# Mutating a nanobody against Cx9C motif-containing protein 4

The target is mitochondrial Cx9C motif-containing protein 4 from Exobasidiomycetes: MPSDNLDGDSPCHPHACAIQSCMQKTWDQDKCQALIDDLHRCCARFYIKKPGAATESCPLESVVRKRLKGMNEDGLLKDMEKNAK

The starting nanobody, numbered sequentially along its chain: DVQLVESGGGSVQAGGSLRLSCAASGKDGELYLMGWFRQAPGKEREGVAAGFIGWPGRYYADSVKGRFTVSLDNAENTVYLQMNSLKPEDTALYYCAADFDSRDGGGGLVRYLYWGQGTQVTVSS

Structure prediction before any mutation:
């Protein structure tokens, strides 16, 4: 399982690497969806821990919030909304 | 409905360059993933290059790495494929593909995959 690496130099990078490998082998986004969802969960935890920060492995915070709605991650989404503004 | 319109195909000699573009129009959620696939006669369709909207990940087939570059314009919902150092083996019908995220916060919507009509790329030796 990819680590979050939230306190390191490249938060969520292992999750991005897992998606890279899957997409290059399958070219089938549906087959990689669980890995993509895990990245978004990692990115949610990153933005909760470090509001206003950025990392190259993560979509913008607003994109992550939108994806979490589709993933039924109400707990993570609620925690992200607490840190908004 | 989503419509994908490819352009930029054509004929070029080996070593040449072409730039494909594909604009997505219509409504069905937000654009999520765009990419290029190709199919040569008698072969199965294969992935060429792809990228996610709003995210830096870009994916390439081994056969095109270093020669092709995919880029995305989020404001115009457009994906580009810059093809350099073209080889006769790159001859194929190139398809744009797009996937829209139409899942809402519990609705159970299935994400969509849309395909363009294809644009022919022919590389002569």
């Amino acid at each position: 399982m990819p680590s979050d690496n939230l306190d390191g130099d490249s938060p969520c990078h292992p999750h991005a690497c897992a998606i890279q490998s899957c997409m290059q082998k399958t070219w089938d986004q549906d087959k990689c969806q669980a890995l993509i969802d895990d990245l978004h969960r990692c990115c949610a935890r990153f933005y909760i821990k470090k509001p206003g920060a950025a990392t190259e492995s993560c979509p913008l915070e607003s994109v992550v919030r939108k994806r979490l709605k589709g993933m039924n991650e109400d707990g993570l989404l609620k925690d992200m909304e607490k840190n908004a503004k | 409905d989503v419509q994908l319109v490819e352009s930029g195909g054509g004929s070029v000699q080996a070593g040449g360059s072409l730039r494909l573009s594909c604009a997505a129009s219509g409504k069905d959620g937000e654009l999520y993933l765009m990419g290029w696939f190709r199919q040569a006669p008698g072969k199965e369709r294969e992935g060429v290059a792809a990228g996610f909207i709003g995210w830096p990940g870009r994916y390439y087939a081994d056969s095109v790495k270093g020669r092709f570059t995919v880029s995305l314009d989020n404001a115009e919902n457009t994906v580009y494929l810059q093809m350099n150092s073209l080889k006769p083996e790159d001859t194929a019908l190139y398809y744009c593909a797009a996937d829209f995220d139409s899942r809402d916060g519990g609705g159970g919507l299935v994400r969509y995959l849309y395909w363009g009509q294809g644009t022919q790329v022919t590389v002569s030796s």

Nothing was measured in a lab; all structures and binding effects are computed predictions.

## Round 1

The binder's Tyr59, in CDR2, rests against the target's Gln20, Met23 and Trp27. Would you expect phenylalanine in place of Tyr59 to loosen the binder's hold?

No, the predicted hold tightens, and the mutation is kept. The ring retains those neighbors and adds the target's Ile19, while the binder's Trp55 gains packing. This largely nonpolar patch probably favors a ring without a hydroxyl.

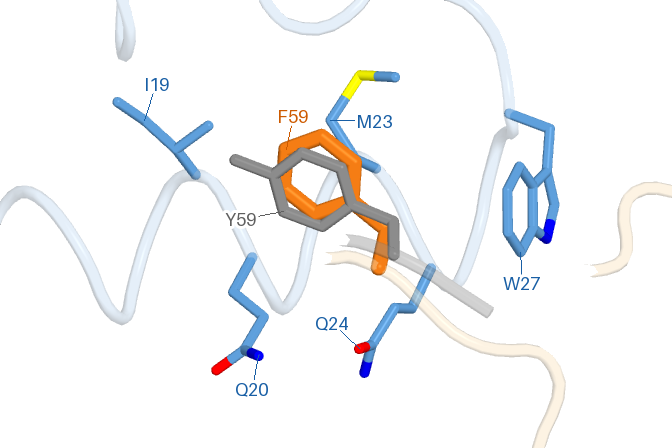
Phenylalanine (orange) in place of Tyr59 (gray), with the target's Ile19, Gln20, Met23, Gln24 and Trp27 (blue). Throughout, dashed lines are the polar contacts of just the one model drawn; some don't hold up in repeat predictions, and the text doesn't count them.

## Round 2

In the binder's CDR3, Arg103 forms a salt bridge with the target's Asp37 but lies near the like-charged Arg67; Leu109 has no steady contact. With lysine in place of Arg103 and proline in place of Leu109, is the binder stronger, weaker or unchanged?

About unchanged, by prediction, so neither stays. Lys103 has no steady partner, and Pro109 grazes the target's Gln33. Losing both an attraction and a repulsion may even out.

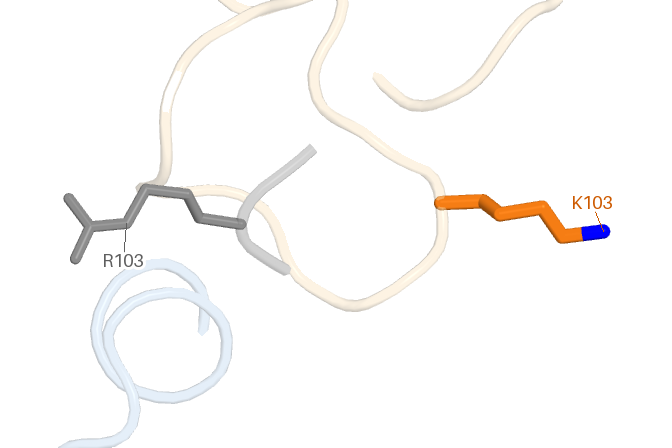
Lysine in place of Arg103, with the old binder overlaid on the new pose and no target residue near enough to draw.

## Round 3

The binder's Phe59 sits against the target's Ile19, Gln20, Met23 and Trp27. Would tryptophan in place of Phe59 be an upgrade?

No, the modelled result is a wash, and phenylalanine stays. The larger ring trades Ile19 and Gln20 for the target's Gln24, apparently shifting the packing without improving it.

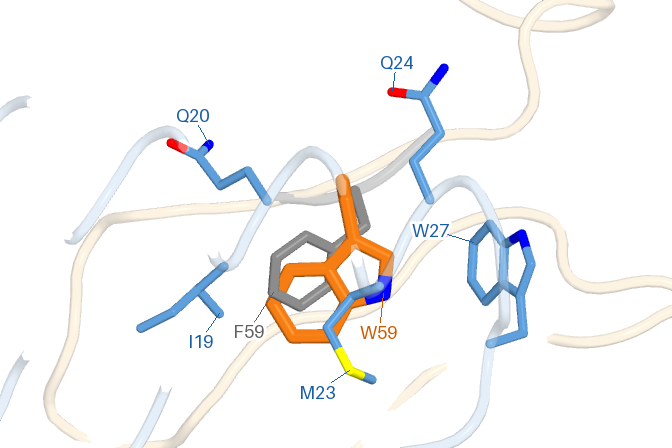
Tryptophan in place of Phe59, by the target's Ile19, Gln20, Met23, Gln24 and Trp27.

## Round 4

Gly57, in the binder's CDR2, has no steady target contact. Does arginine in place of Gly57 improve complementarity?

Yes, predicted binding improves, and arginine is carried forward. It hydrogen-bonds to the target's His13 and Gln20 and lies against Ala16. Its long, polar-tipped side chain likely reaches a stretch of helix that glycine cannot.

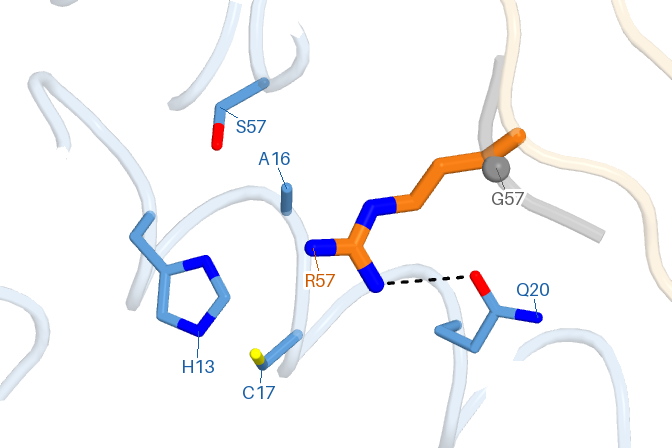
Arginine in place of Gly57, by the target's His13, Ala16 and Gln20.

## Round 5

The binder's Tyr32 (CDR1) leans on the target's Gln29 and Arg67, and its Asp101 (CDR3) forms a salt bridge with Arg67. Would asparagine in place of Tyr32, plus glutamate in place of Asp101, loosen the hold?

No, the computed hold tightens, and both are kept. Asn32 hydrogen-bonds to Gln29, and Glu101 preserves the salt bridge. A small amide and a longer acid may suit this polar patch, though neither can be credited alone.

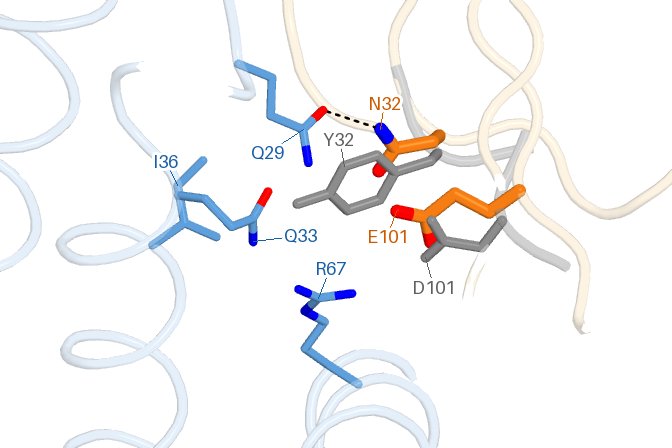
Asparagine in place of Tyr32 and glutamate in place of Asp101, by the target's Gln29 and Arg67.

## Round 6

The binder's Ile53, in CDR2, just brushes the target's Val63. Does tyrosine in place of Ile53 make a stronger binder, a weaker one or neither?

Neither, as predicted, so isoleucine remains. The ring settles against Val63, but that extra packing seems to be worth little.

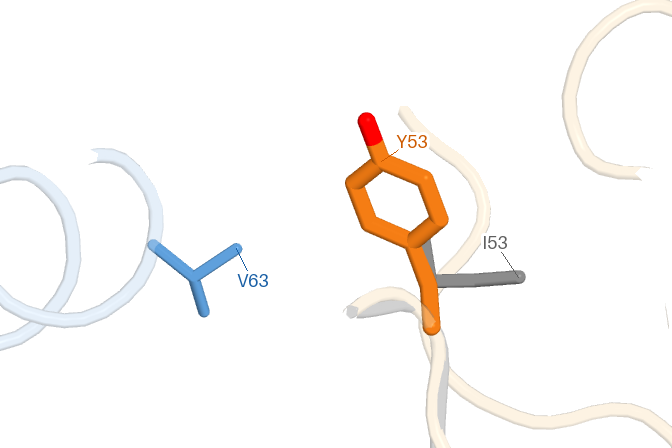
Tyrosine in place of Ile53, by the target's Val63.

## Round 7

The binder's Arg103 now lies against the target's Lys69 and hydrogen-bonds to its backbone. Would serine in place of Arg103 be an upgrade?

No, it is a predicted wash and is dropped. Serine makes no steady contact, suggesting that the Lys69 interaction contributes little.

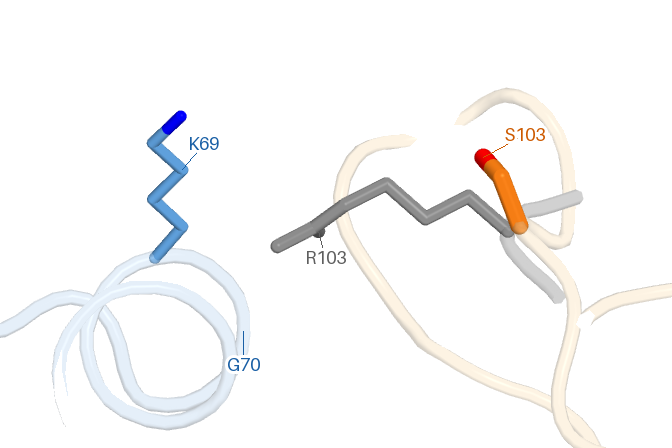
Serine in place of Arg103, near the target's Lys69 and Gly70.

## Round 8

The binder's Leu109 now grazes the target's Arg67. Does glutamate in place of Leu109 improve the fit?

No, modelled binding is about the same, and leucine stays. Glutamate only skims the target's Arg67 and Gly70 and forms no salt bridge, so its charge probably goes unused.

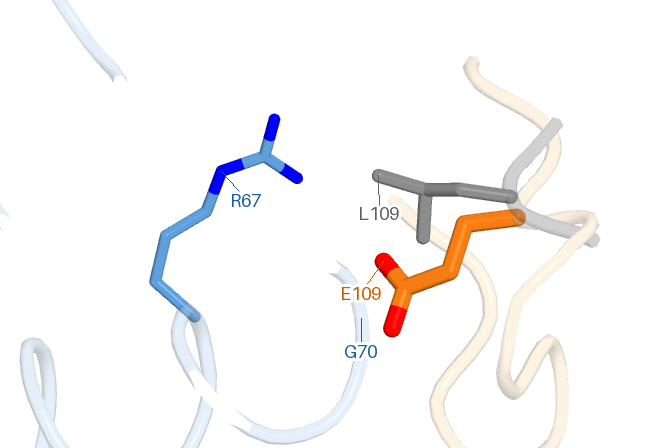
Glutamate in place of Leu109, near the target's Arg67 and Gly70.

## Round 9

The binder's Arg103 still contacts the target's Lys69. Would lysine in place of Arg103, this time alone, loosen the hold?

No, the predicted hold is essentially unchanged, and arginine stays. Lysine keeps the charge but loses the contact, another sign that this contact is dispensable.

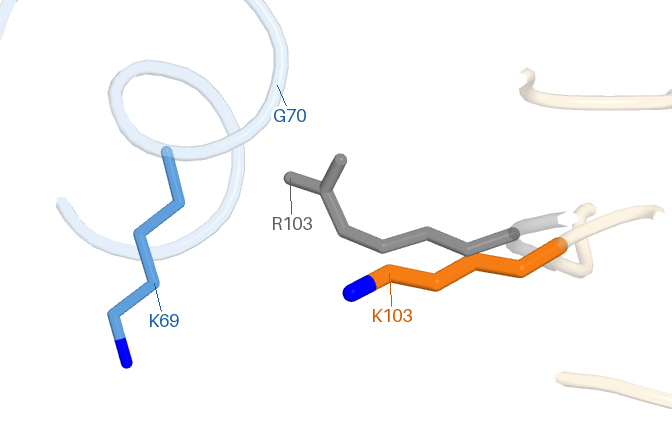
Lysine in place of Arg103, near the target's Lys69 and Gly70.

## Round 10

Ala50, in the binder's CDR2, lightly touches the target's Trp27. With isoleucine in place of Ala50, is the binder stronger, weaker or unchanged?

Weaker, by prediction, so alanine stays. Isoleucine presses against Trp27, but the binder's Phe52 loses the target's Met23 and Ile36, and its Glu30 stops packing against the target's Lys66. The bulk may nudge the surfaces apart.

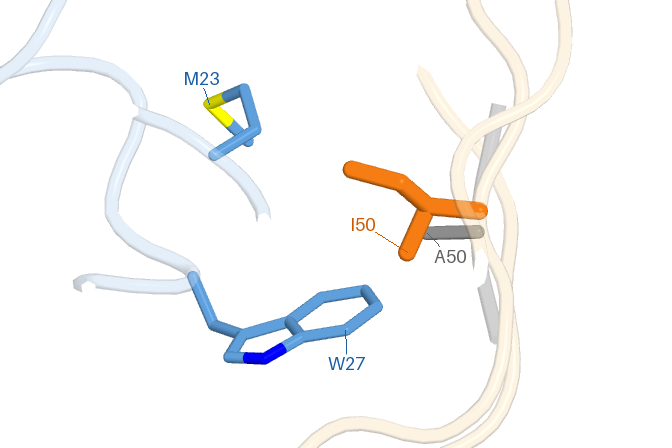
Isoleucine in place of Ala50, by the target's Met23 and Trp27.

## Round 11

The binder's Pro56, in CDR2, rests on Glu56 in a target loop. Would asparagine in place of Pro56 be an upgrade?

No, the computed result is a wash, and proline remains. Asparagine finds no steady partner, and the binder's Arg57 loses its hydrogen bond to the target's His13. Neither contact appears essential.

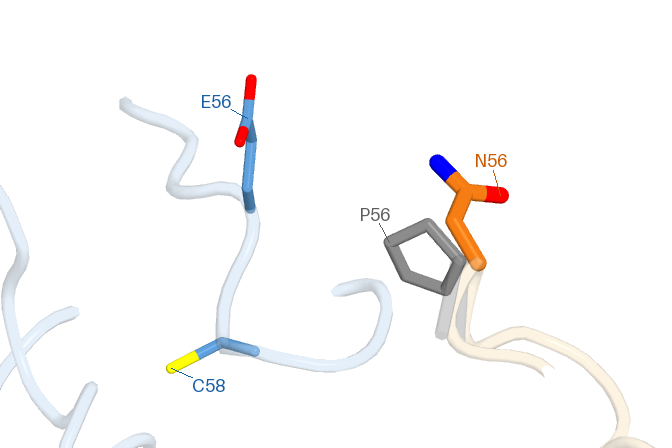
Asparagine in place of Pro56, near the target's Glu56 and Cys58.

## Round 12

In the binder's CDR3, Asp99 brushes the target's Gln29 and Leu109 brushes its Arg67. Does tyrosine in place of Asp99, with aspartate in place of Leu109, improve complementarity?

No, predicted binding worsens, and both are discarded. Tyr99 packs against Gln29, Asp109 has no steady contact, and the binder's Glu30 loses its packing on the target's Lys66. Since glutamate was tolerated at 109, the bulky ring is a suspect, but it is not tested alone.

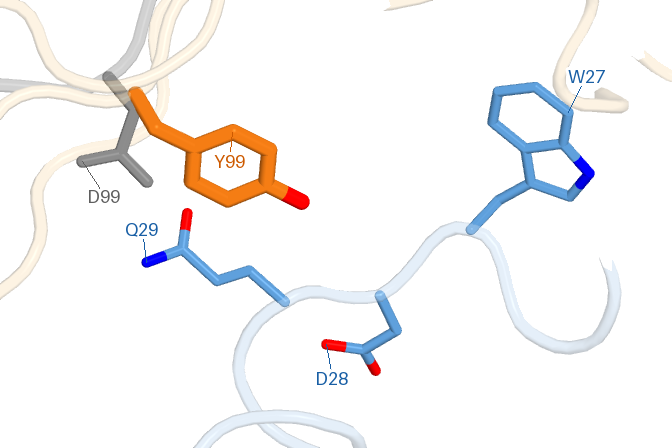
Tyrosine in place of Asp99, by the target's Trp27, Asp28 and Gln29.

## Round 13

The binder's Asn32 hydrogen-bonds to the target's Gln29, and its Phe59 covers the target's patch from Ile19 to Trp27. Would tyrosine in place of both Asn32 and Phe59 loosen the hold?

Yes, the modelled hold loosens greatly, and neither is kept. Tyr32 trades the hydrogen bond for packing on the target's Arg67, Tyr59 loses the target's Gln24, and the binder's Phe52 and Trp55 shed contacts. This fits Rounds 1 and 5, though the loss cannot be divided between the two mutations.

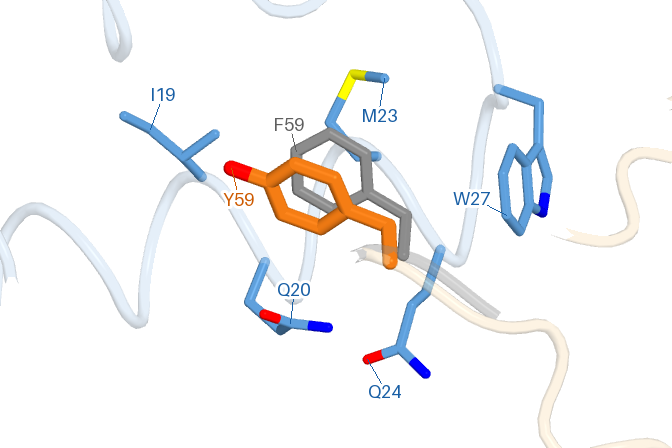
Tyrosine in place of Phe59, by the target's Ile19, Gln20, Met23, Gln24 and Trp27.

## Round 14

The binder's Phe52, in CDR2, nestles against the target's Met23, Gln29 and Ile36. Does leucine in place of Phe52 leave the binder stronger, weaker or unchanged?

About unchanged, as computed, so phenylalanine stays. Leucine only grazes Gln29 and Ile36, but a new hydrogen bond from the binder's Ile53 backbone to the target's Arg67 may compensate.

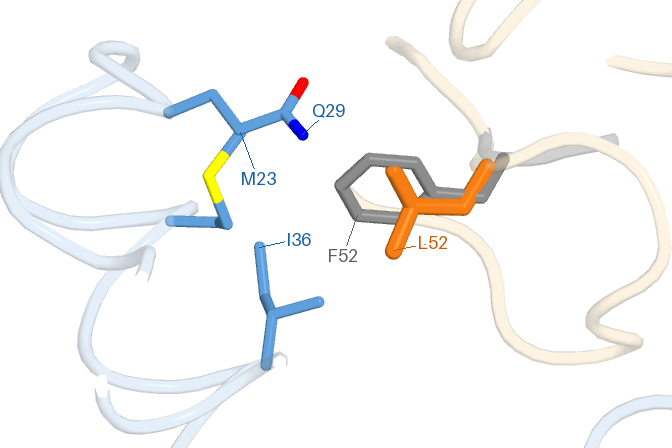
Leucine in place of Phe52, near the target's Met23, Gln29 and Ile36.

## Round 15

The binder's Ala50 still only brushes the target's Trp27. Would tyrosine in place of Ala50 be an upgrade?

No, it is a large predicted downgrade and is dropped. The ring meets the target's Met23 and Trp27, while the binder's Glu30, Phe52 and Trp55 all lose packing. As with isoleucine, crowding is the likely cause, and the larger residue costs more.

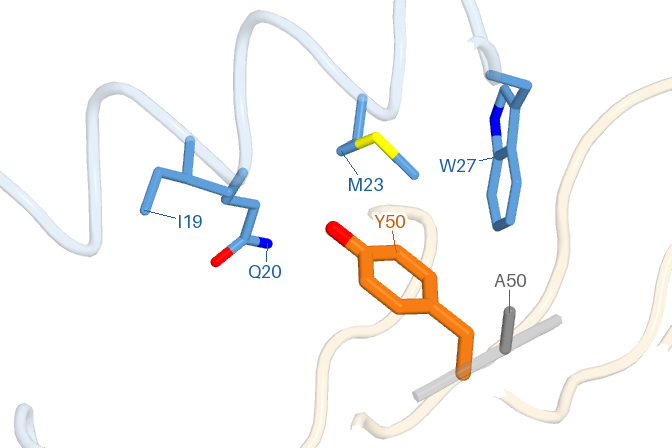
Tyrosine in place of Ala50, by the target's Ile19, Gln20, Met23 and Trp27.

## Round 16

The binder's Ile53 skims the target's Val63, and its Arg103 holds the target's Lys69. Does glycine in place of Ile53, with glutamate in place of Arg103, improve the fit?

No, predicted binding worsens, and the best design so far stands. Neither new residue makes steady contact. Glycine may slacken CDR2, or the reversed charge may be unfavorable; the contacts do not say which.

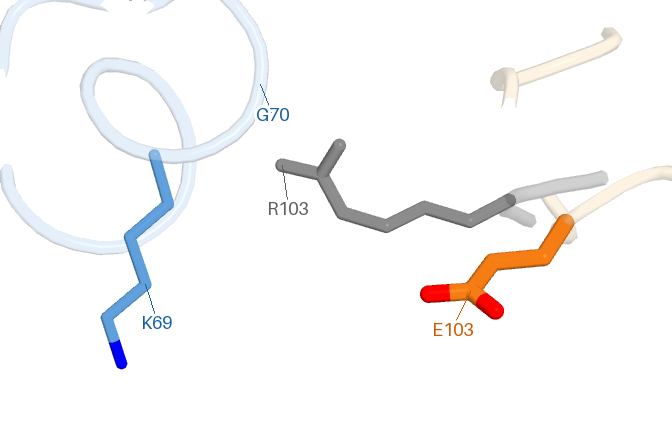
Glutamate in place of Arg103, near the target's Lys69 and Gly70.

## Round 17

The binder's Gly54, in CDR2, makes a backbone-to-backbone hydrogen bond with the target's Leu60, and its Asp99 grazes the target's Gln29. Would lysine in place of Gly54, plus threonine in place of Asp99, loosen the hold?

No, the predicted hold tightens, and both are kept. Lys54 lies against the target's Val63, despite the like-charged Lys66 nearby. Thr99 still only grazes Gln29, but the binder's Arg111 gains a hydrogen bond to it. Either change could explain the gain.

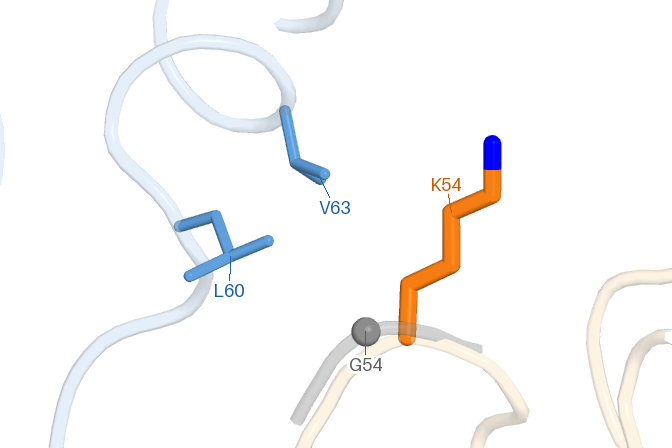
Lysine in place of Gly54, by the target's Leu60 and Val63.

## What does this target want from a binder?

The best design overall carries Asn32, Lys54, Arg57, Phe59, Thr99 and Glu101, and is predicted to bind far better than the start: DVQLVESGGGSVQAGGSLRLSCAASGKDGELNLMGWFRQAPGKEREGVAAGFIKWPRRFYADSVKGRFTVSLDNAENTVYLQMNSLKPEDTALYYCAATFESRDGGGGLVRYLYWGQGTQVTVSS

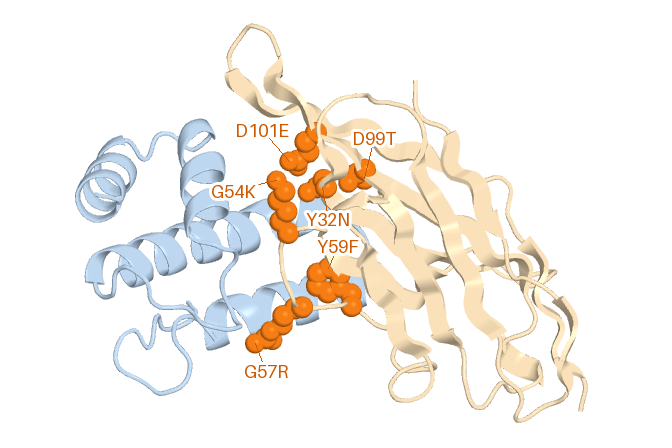
The final complex, with the target pale blue, the binder pale orange and the mutated side chains as orange spheres.

The predictions favor an aromatic core on the binder. Phe59 and the framework's Phe37 meet the target's Trp27, Phe52 covers Met23 and Ile36, and Trp55 covers Ala16, Ile19 and Leu39. Position 59 does best with phenylalanine or tryptophan, while 52 tolerates leucine.

Around that core, they favor polar partners: Arg57 for the target's His13 and Gln20, Asn32 and Arg111 for its Gln29, and the acidic Glu30 and Glu101 for its Lys66 and Arg67. Asn32 with Glu101, and Lys54 with Thr99, are supported only as pairs.

They disfavor bulk at binder position 50 and the return of tyrosine at both 32 and 59, and also the pairings of Tyr99 with Asp109 and Gly53 with Glu103. The single mutations tried at 53, 56, 103 and 109 make little predicted difference.